A tryptophan on a helix of Peptidase E marks one end of the site studied here, where a 64-residue minibinder lays its second strand between two target strands. All structures and shifts in binding are computed, not measured.

Target sequence: MESFVLEKDILYVGGGNTKNLLALWKEWGLDSILRKAWEEGVILAGLSAGAICWFEQGVTDSYGDGLEPINCLGFLKGSNCPHYDGETERRPAYHKLMETNKLHSGIALDDGVAIHYKEKEIHKIVSSRPNAKAYSVSLEKGITERELHAEYLGSE

Starting binder: RRRRPFPRPGDRSAHVELDPRVRFILIFDGPVTIEPPDEDDILTIRLDPNDPPRAIRLRLDPRR

Each variant makes changes to the reference, the best binder so far, which is initially the starting design.

## Variant 1

Together, p.Ile25Tyr, p.Leu26Glu and p.Asp51Glu underperform in silico, and no reliable pose emerges. In the reference's second strand, Ile25 meets target Trp38, Leu44, Trp54 and Leu76, while Leu26 rests on target Ile43, Ala45 and His116. Polar groups probably suit these largely hydrophobic surfaces poorly.

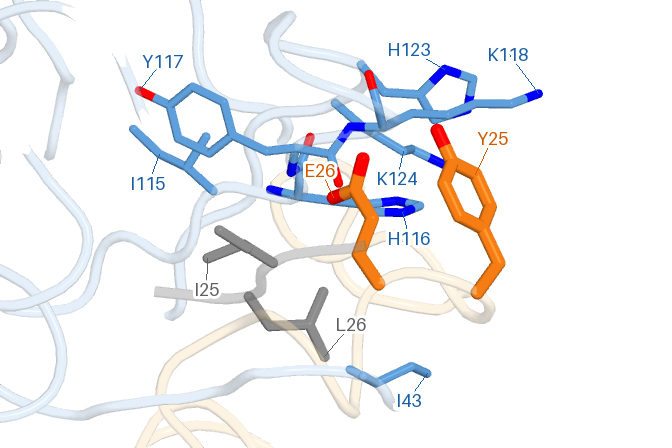
Changes p.Ile25Tyr and p.Leu26Glu on the reference pose, with old side chains gray, new ones orange, and target residues, including Ile43, His116 and Tyr117, blue. Here and below, any dashes link polar atoms that lie close in one sampled model; only those that persist from model to model count as bonds in the text.

## Variant 2

The strand changes p.Phe24Trp, p.Ile25Phe and p.Leu26Pro are disfavored by the calculation. Placement is uncertain, but proline lacks an amide hydrogen and could disrupt the backbone pairing of binder Leu26 with target Leu44 and Gly46.

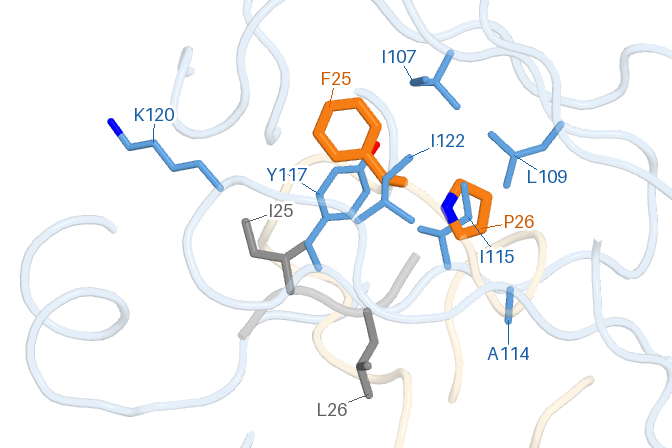
Changes p.Ile25Phe and p.Leu26Pro on the reference pose, near target Ile115 and Tyr117.

## Variant 3

With p.Phe28Ser and p.Leu43Val, the predicted effect is neutral, and the reference stays. The binder loses Phe28's packing against target Tyr12 and Ala114, but shifts so that Ser28 hydrogen-bonds to target His83, Leu109, Asp110 and Asp111, perhaps compensating. Its fourth-strand Val43 meets target Ile10.

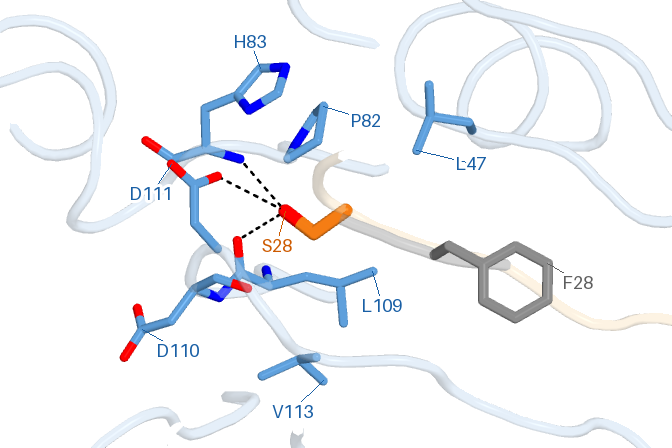
Change p.Phe28Ser with target His83, Leu109 and Asp111.

## Variant 4

For the loop changes p.Leu18Pro, p.Leu47Arg and p.Asp48Lys, the predicted effect is negative. The original leucines touch target Ile43 and Ser128, respectively. Without a dependable new pose, the cause remains open.

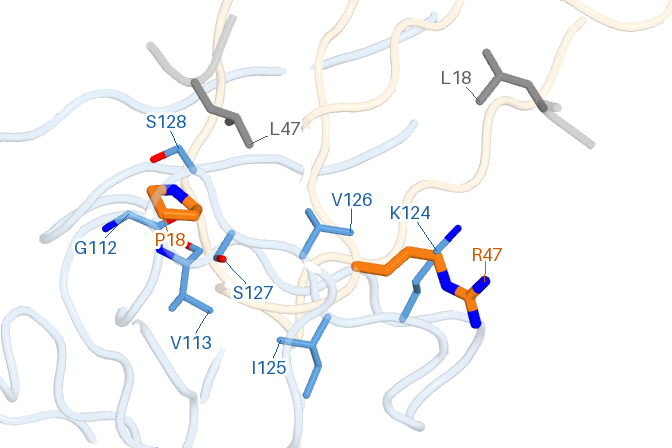
Changes p.Leu47Arg and p.Leu18Pro on the reference pose, with target Val126 and Ser128.

## Variant 5

Alone, p.Leu18Arg is strongly favored by the calculation and becomes the reference. The loop leucine touches only target Ile43. Arginine keeps that contact, adding a salt bridge to target Asp9 and a hydrogen bond to the Gly41 backbone. Its long stem apparently substitutes for leucine while its charged tip reaches polar partners.

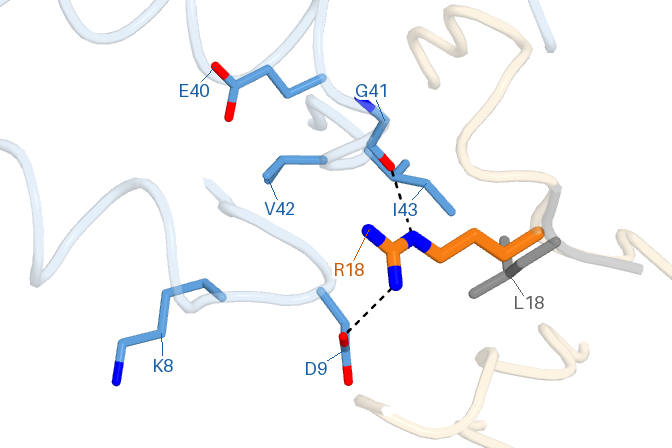
Change p.Leu18Arg with target Asp9, Gly41 and Ile43.

## Variant 6

Combining p.Pro20Ala, p.Val22Arg and p.Ile56Tyr gives a variant that underperforms in silico. On the binder's fifth strand, Tyr56 retains contact with target Val126 and adds a hydrogen bond to His116. However, binder Arg22 puts a positive charge beside target Lys118, which may outweigh that gain.

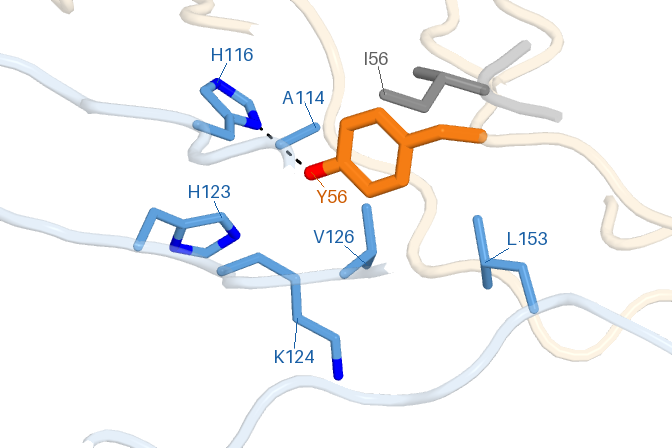
Change p.Ile56Tyr with target His116, Lys124 and Val126.

## Variant 7

The set p.Arg21Ala, p.Ile25Arg and p.Ile27Val has a strongly negative predicted effect and cannot be placed reliably. Arginine would bring charge into the hydrophobic pocket by target Trp38. Valine may underfill the space that binder Ile27 occupies among target Ala51, Phe55, Leu109, Ile115 and Tyr117.

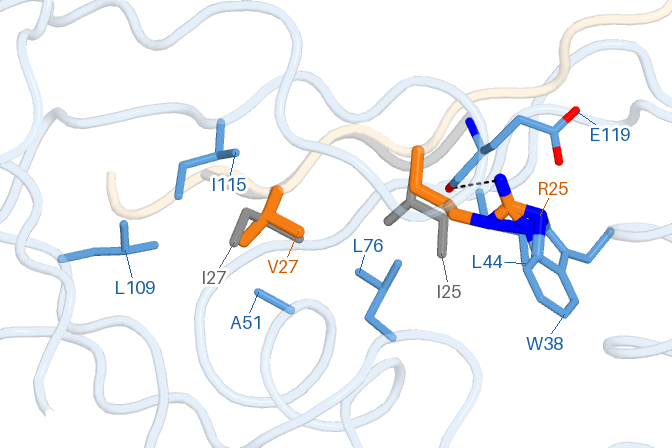
Changes p.Ile27Val and p.Ile25Arg with target Trp38, Leu44 and Ile115.

## Variant 8

The single change p.Phe24Tyr is disfavored by the calculation. This strand residue still lies against target Ile43 and His116 but leaves Lys118, and binder Arg18 loses packing against target Asp9. These small differences do not clearly explain the result.

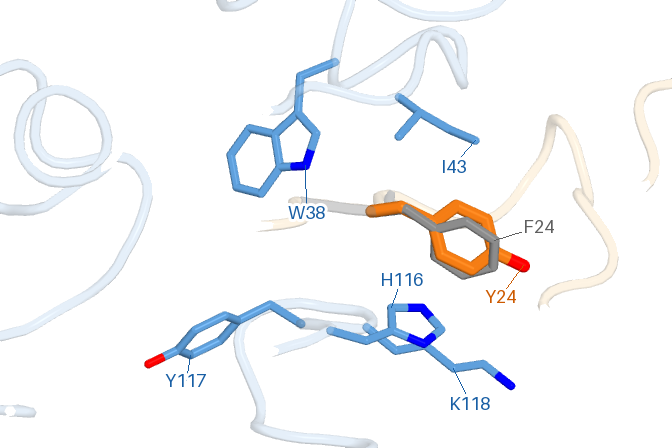
Change p.Phe24Tyr with target Ile43, His116 and Lys118.

## Variant 9

Carrying p.Ile25Val, p.Ile27Met and p.Asp29Arg, the binder greatly underperforms in silico, and its pose is unresolved. Both pocket-filling isoleucines change shape, and arginine may be too long for the niche that binder Asp29 occupies by target Pro82 and His83.

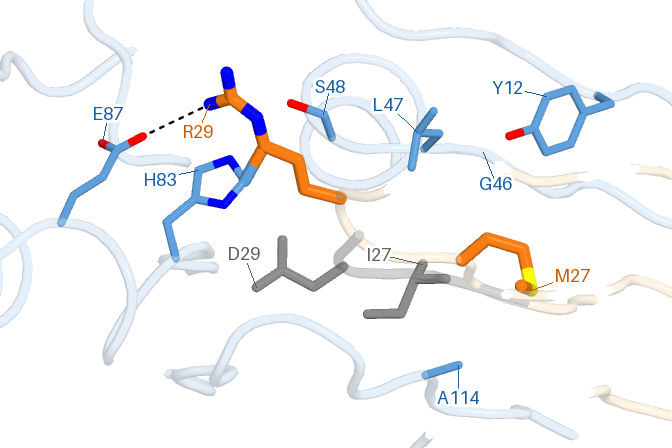
Changes p.Asp29Arg and p.Ile27Met with target Tyr12, Ser48 and His83.

## Variant 10

Introducing p.Phe24Gln leaves predicted binding about level, so the reference stands. Glutamine keeps contact with target Ile43 and trades packing against His116 and Lys118 for a hydrogen bond to His116. An aromatic ring therefore seems dispensable here.

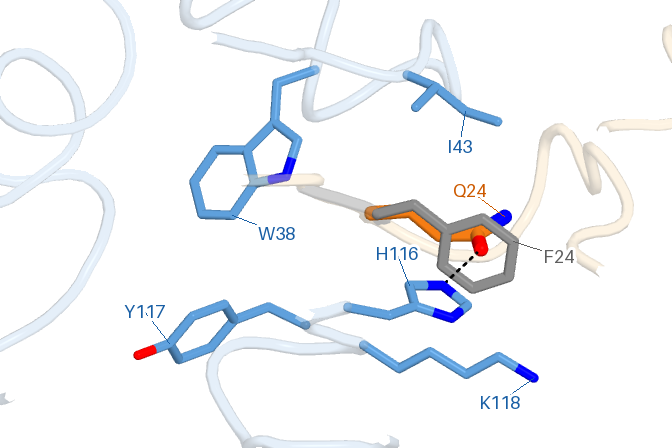
Change p.Phe24Gln with target Ile43, His116 and Lys118.

## Variant 11

The predicted effect of p.Pro20Gln with p.Val22Asp is negative. In this binder loop, Asp22 gains a salt bridge to target Lys118 but sits near the like-charged Glu119, which valine simply touches. Binder Arg18 also loses its bridge to target Asp9, so the new ion pair may cost more than it returns.

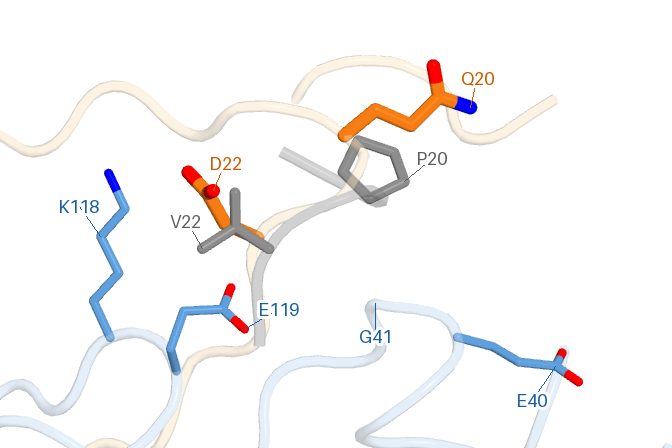
Changes p.Val22Asp and p.Pro20Gln with target Gly41, Lys118 and Glu119.

## Variant 12

By itself, p.Phe28Tyr is heavily disfavored by the calculation, leaving no trustworthy pose. The reference's phenylalanine sits against target Tyr12, Leu47 and Ala114. Since the small, polar serine is tolerated in variant 3, albeit with a shift, the likelier problem is room for a hydroxyl at the ring's tip.

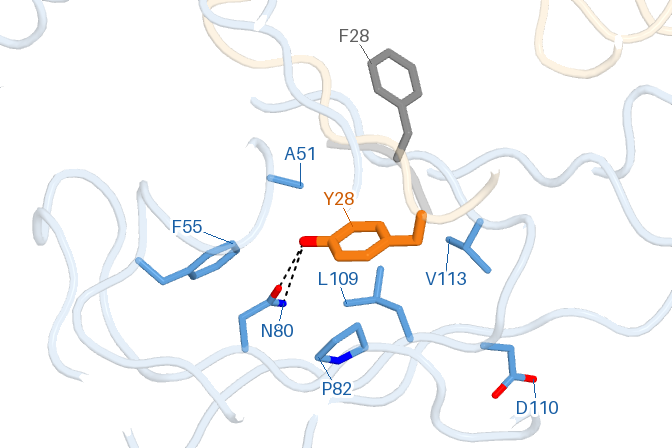
Change p.Phe28Tyr with target Phe55, Pro82 and Leu109.

## Variant 13

With p.Ser13Leu, p.Pro20Gln and p.Leu26Val, the design underperforms by a wide margin in silico, and its placement is doubtful. The two loop positions only graze the target in the reference, so suspicion falls on valine's shorter reach toward target Ile43, Ala45 and His116.

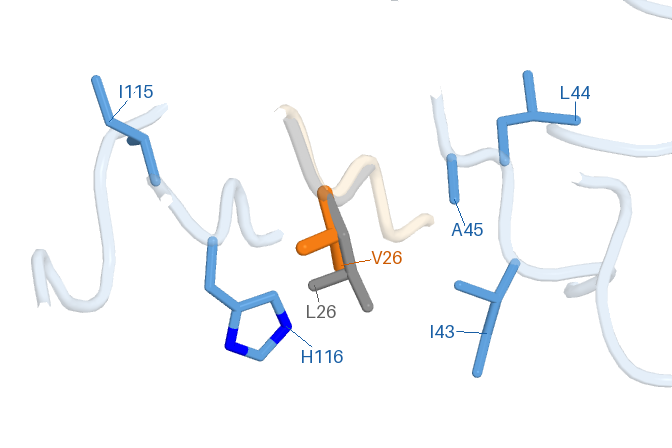
Change p.Leu26Val with target Ile43, Ala45 and His116.

## Variant 14

Pairing p.Leu26Thr with p.Asp61Tyr has a large negative predicted effect. Binder Thr26 keeps the strand pairing and hydrogen-bonds to target His116, but loses all of leucine's packing. Binder loop position 61 makes no lasting contact either way, suggesting that the lost hydrophobic fit matters most.

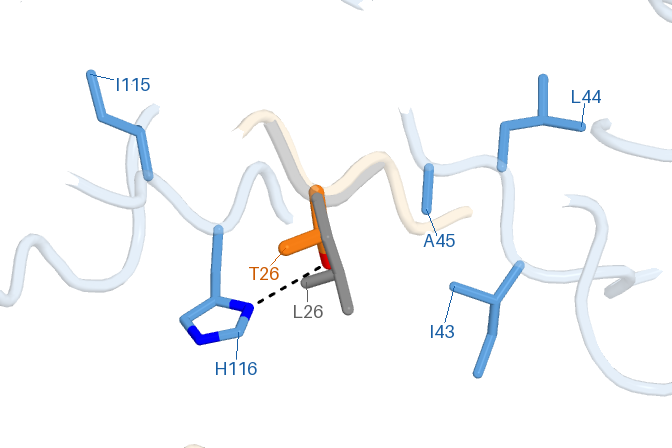
Change p.Leu26Thr with target Ile43, Ala45 and His116.

## Variant 15

Jointly, p.Asp29Leu, p.Ile34Lys and p.Leu60Val are strongly disfavored by the calculation, which settles on no clear pose. Leucine cannot reproduce aspartate's side-chain hydrogen bonds to target His83, and lysine puts charge where the third-strand isoleucine meets target Tyr12. Either could contribute.

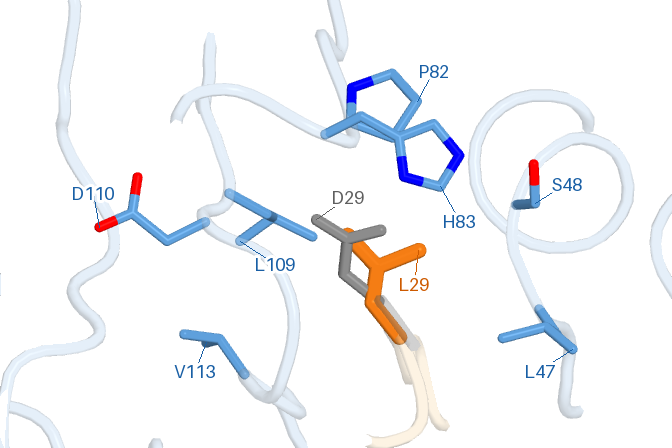
Change p.Asp29Leu with target Pro82, His83 and Leu109.

## Variant 16

The combination of p.Phe24Gln, p.Asp29Ser and p.Asp61Leu outperforms the reference in silico, and all three are carried forward. Binder Asp29 sits close to the like-charged target Asp111, whereas Ser29 hydrogen-bonds to it and to the His83 and Leu109 backbones. Relieved repulsion is a plausible cause, given that p.Phe24Gln alone is neutral, but binder Leu61 also gains a backbone hydrogen bond to target Asp9.

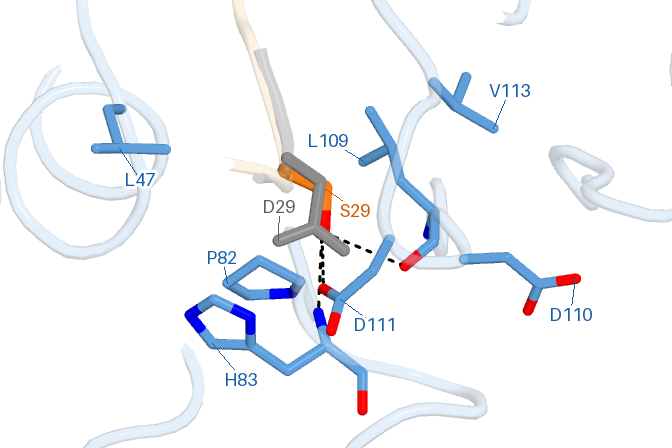
Change p.Asp29Ser with target His83, Leu109 and Asp111.

## Variant 17

For p.Ile25Tyr, p.Ile34Thr and p.Leu43Lys, the predicted effect is sharply negative. Binder Tyr25 hydrogen-bonds to target Trp38 and the Phe75 backbone but loses Trp54, and the pose shifts, hinting at an oversized ring. Binder Thr34 also gives up the contact with target Tyr12.

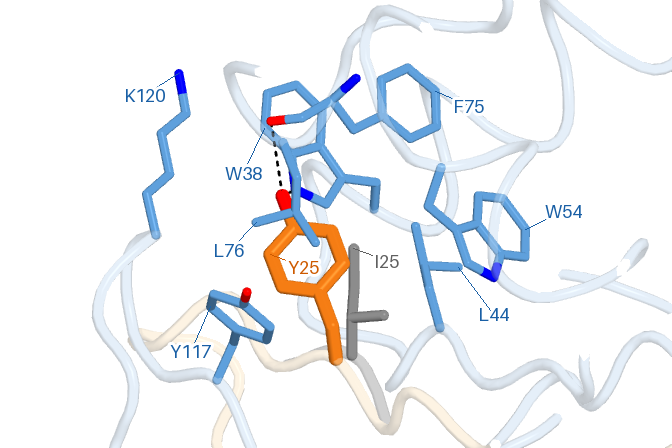
Change p.Ile25Tyr with target Trp38, Trp54 and Phe75.

## Variant 18

Together, p.Arg54Ala and p.Leu58Ile have a positive predicted effect and are kept. The binder's loop Ala54 loses arginine's hydrogen bonds to target Ser128 and Tyr152 but still touches Ser128 and Leu153. Its fifth-strand Ile58 only brushes target Ile10 and Ile43, where leucine packs. Binder Asp51 gains contacts with target Gly154 and Ser155, so the loop may settle better, though neither change is tested alone.

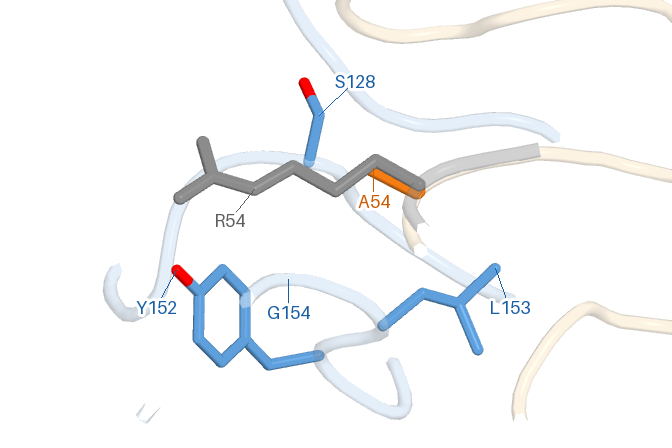
Change p.Arg54Ala with target Ser128, Tyr152 and Leu153.

## The resulting design

Variant 18 is the overall best and far outperforms the start in silico. It carries p.Leu18Arg, p.Phe24Gln, p.Asp29Ser, p.Arg54Ala, p.Leu58Ile and p.Asp61Leu.

Final binder: RRRRPFPRPGDRSAHVERDPRVRQILIFSGPVTIEPPDEDDILTIRLDPNDPPAAIRIRLLPRR

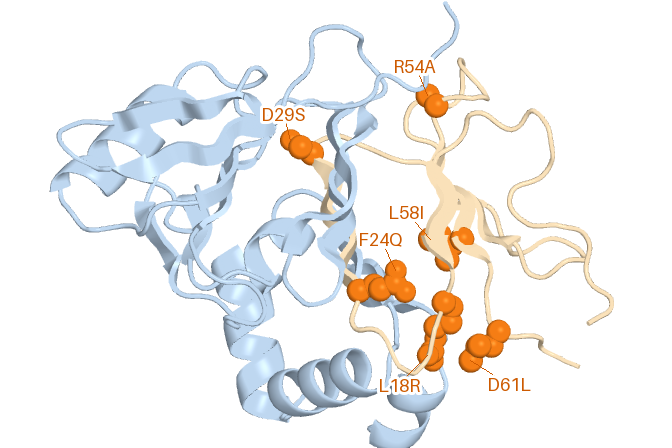
The final complex, with the target pale blue, the binder pale orange and side chains differing from the start as orange spheres.

The predictions favor a binder strand that pairs with the target backbone along both edges and carries closely fitting hydrophobic side chains. Binder Ile25 and Ile27 fill the pockets by target Trp38 and Phe55, while binder Leu26 and Phe28 cover target Ala45 and Tyr12.

Around this core, they favor polar side chains matched to their neighbors. Arginine at binder position 18, reaching target Asp9, has the clearest support. Serine at 29 and alanine at 54 are favored in combination with other changes, and position 24 accepts phenylalanine or glutamine.

The calculations argue against tyrosine at binder positions 24 and 28. Combined changes also caution against charge or altered size at 25 through 27, proline in the strand, bulk at 29, polar residues at 34, and either charge at 22, where target Lys118 and Glu119 lie side by side.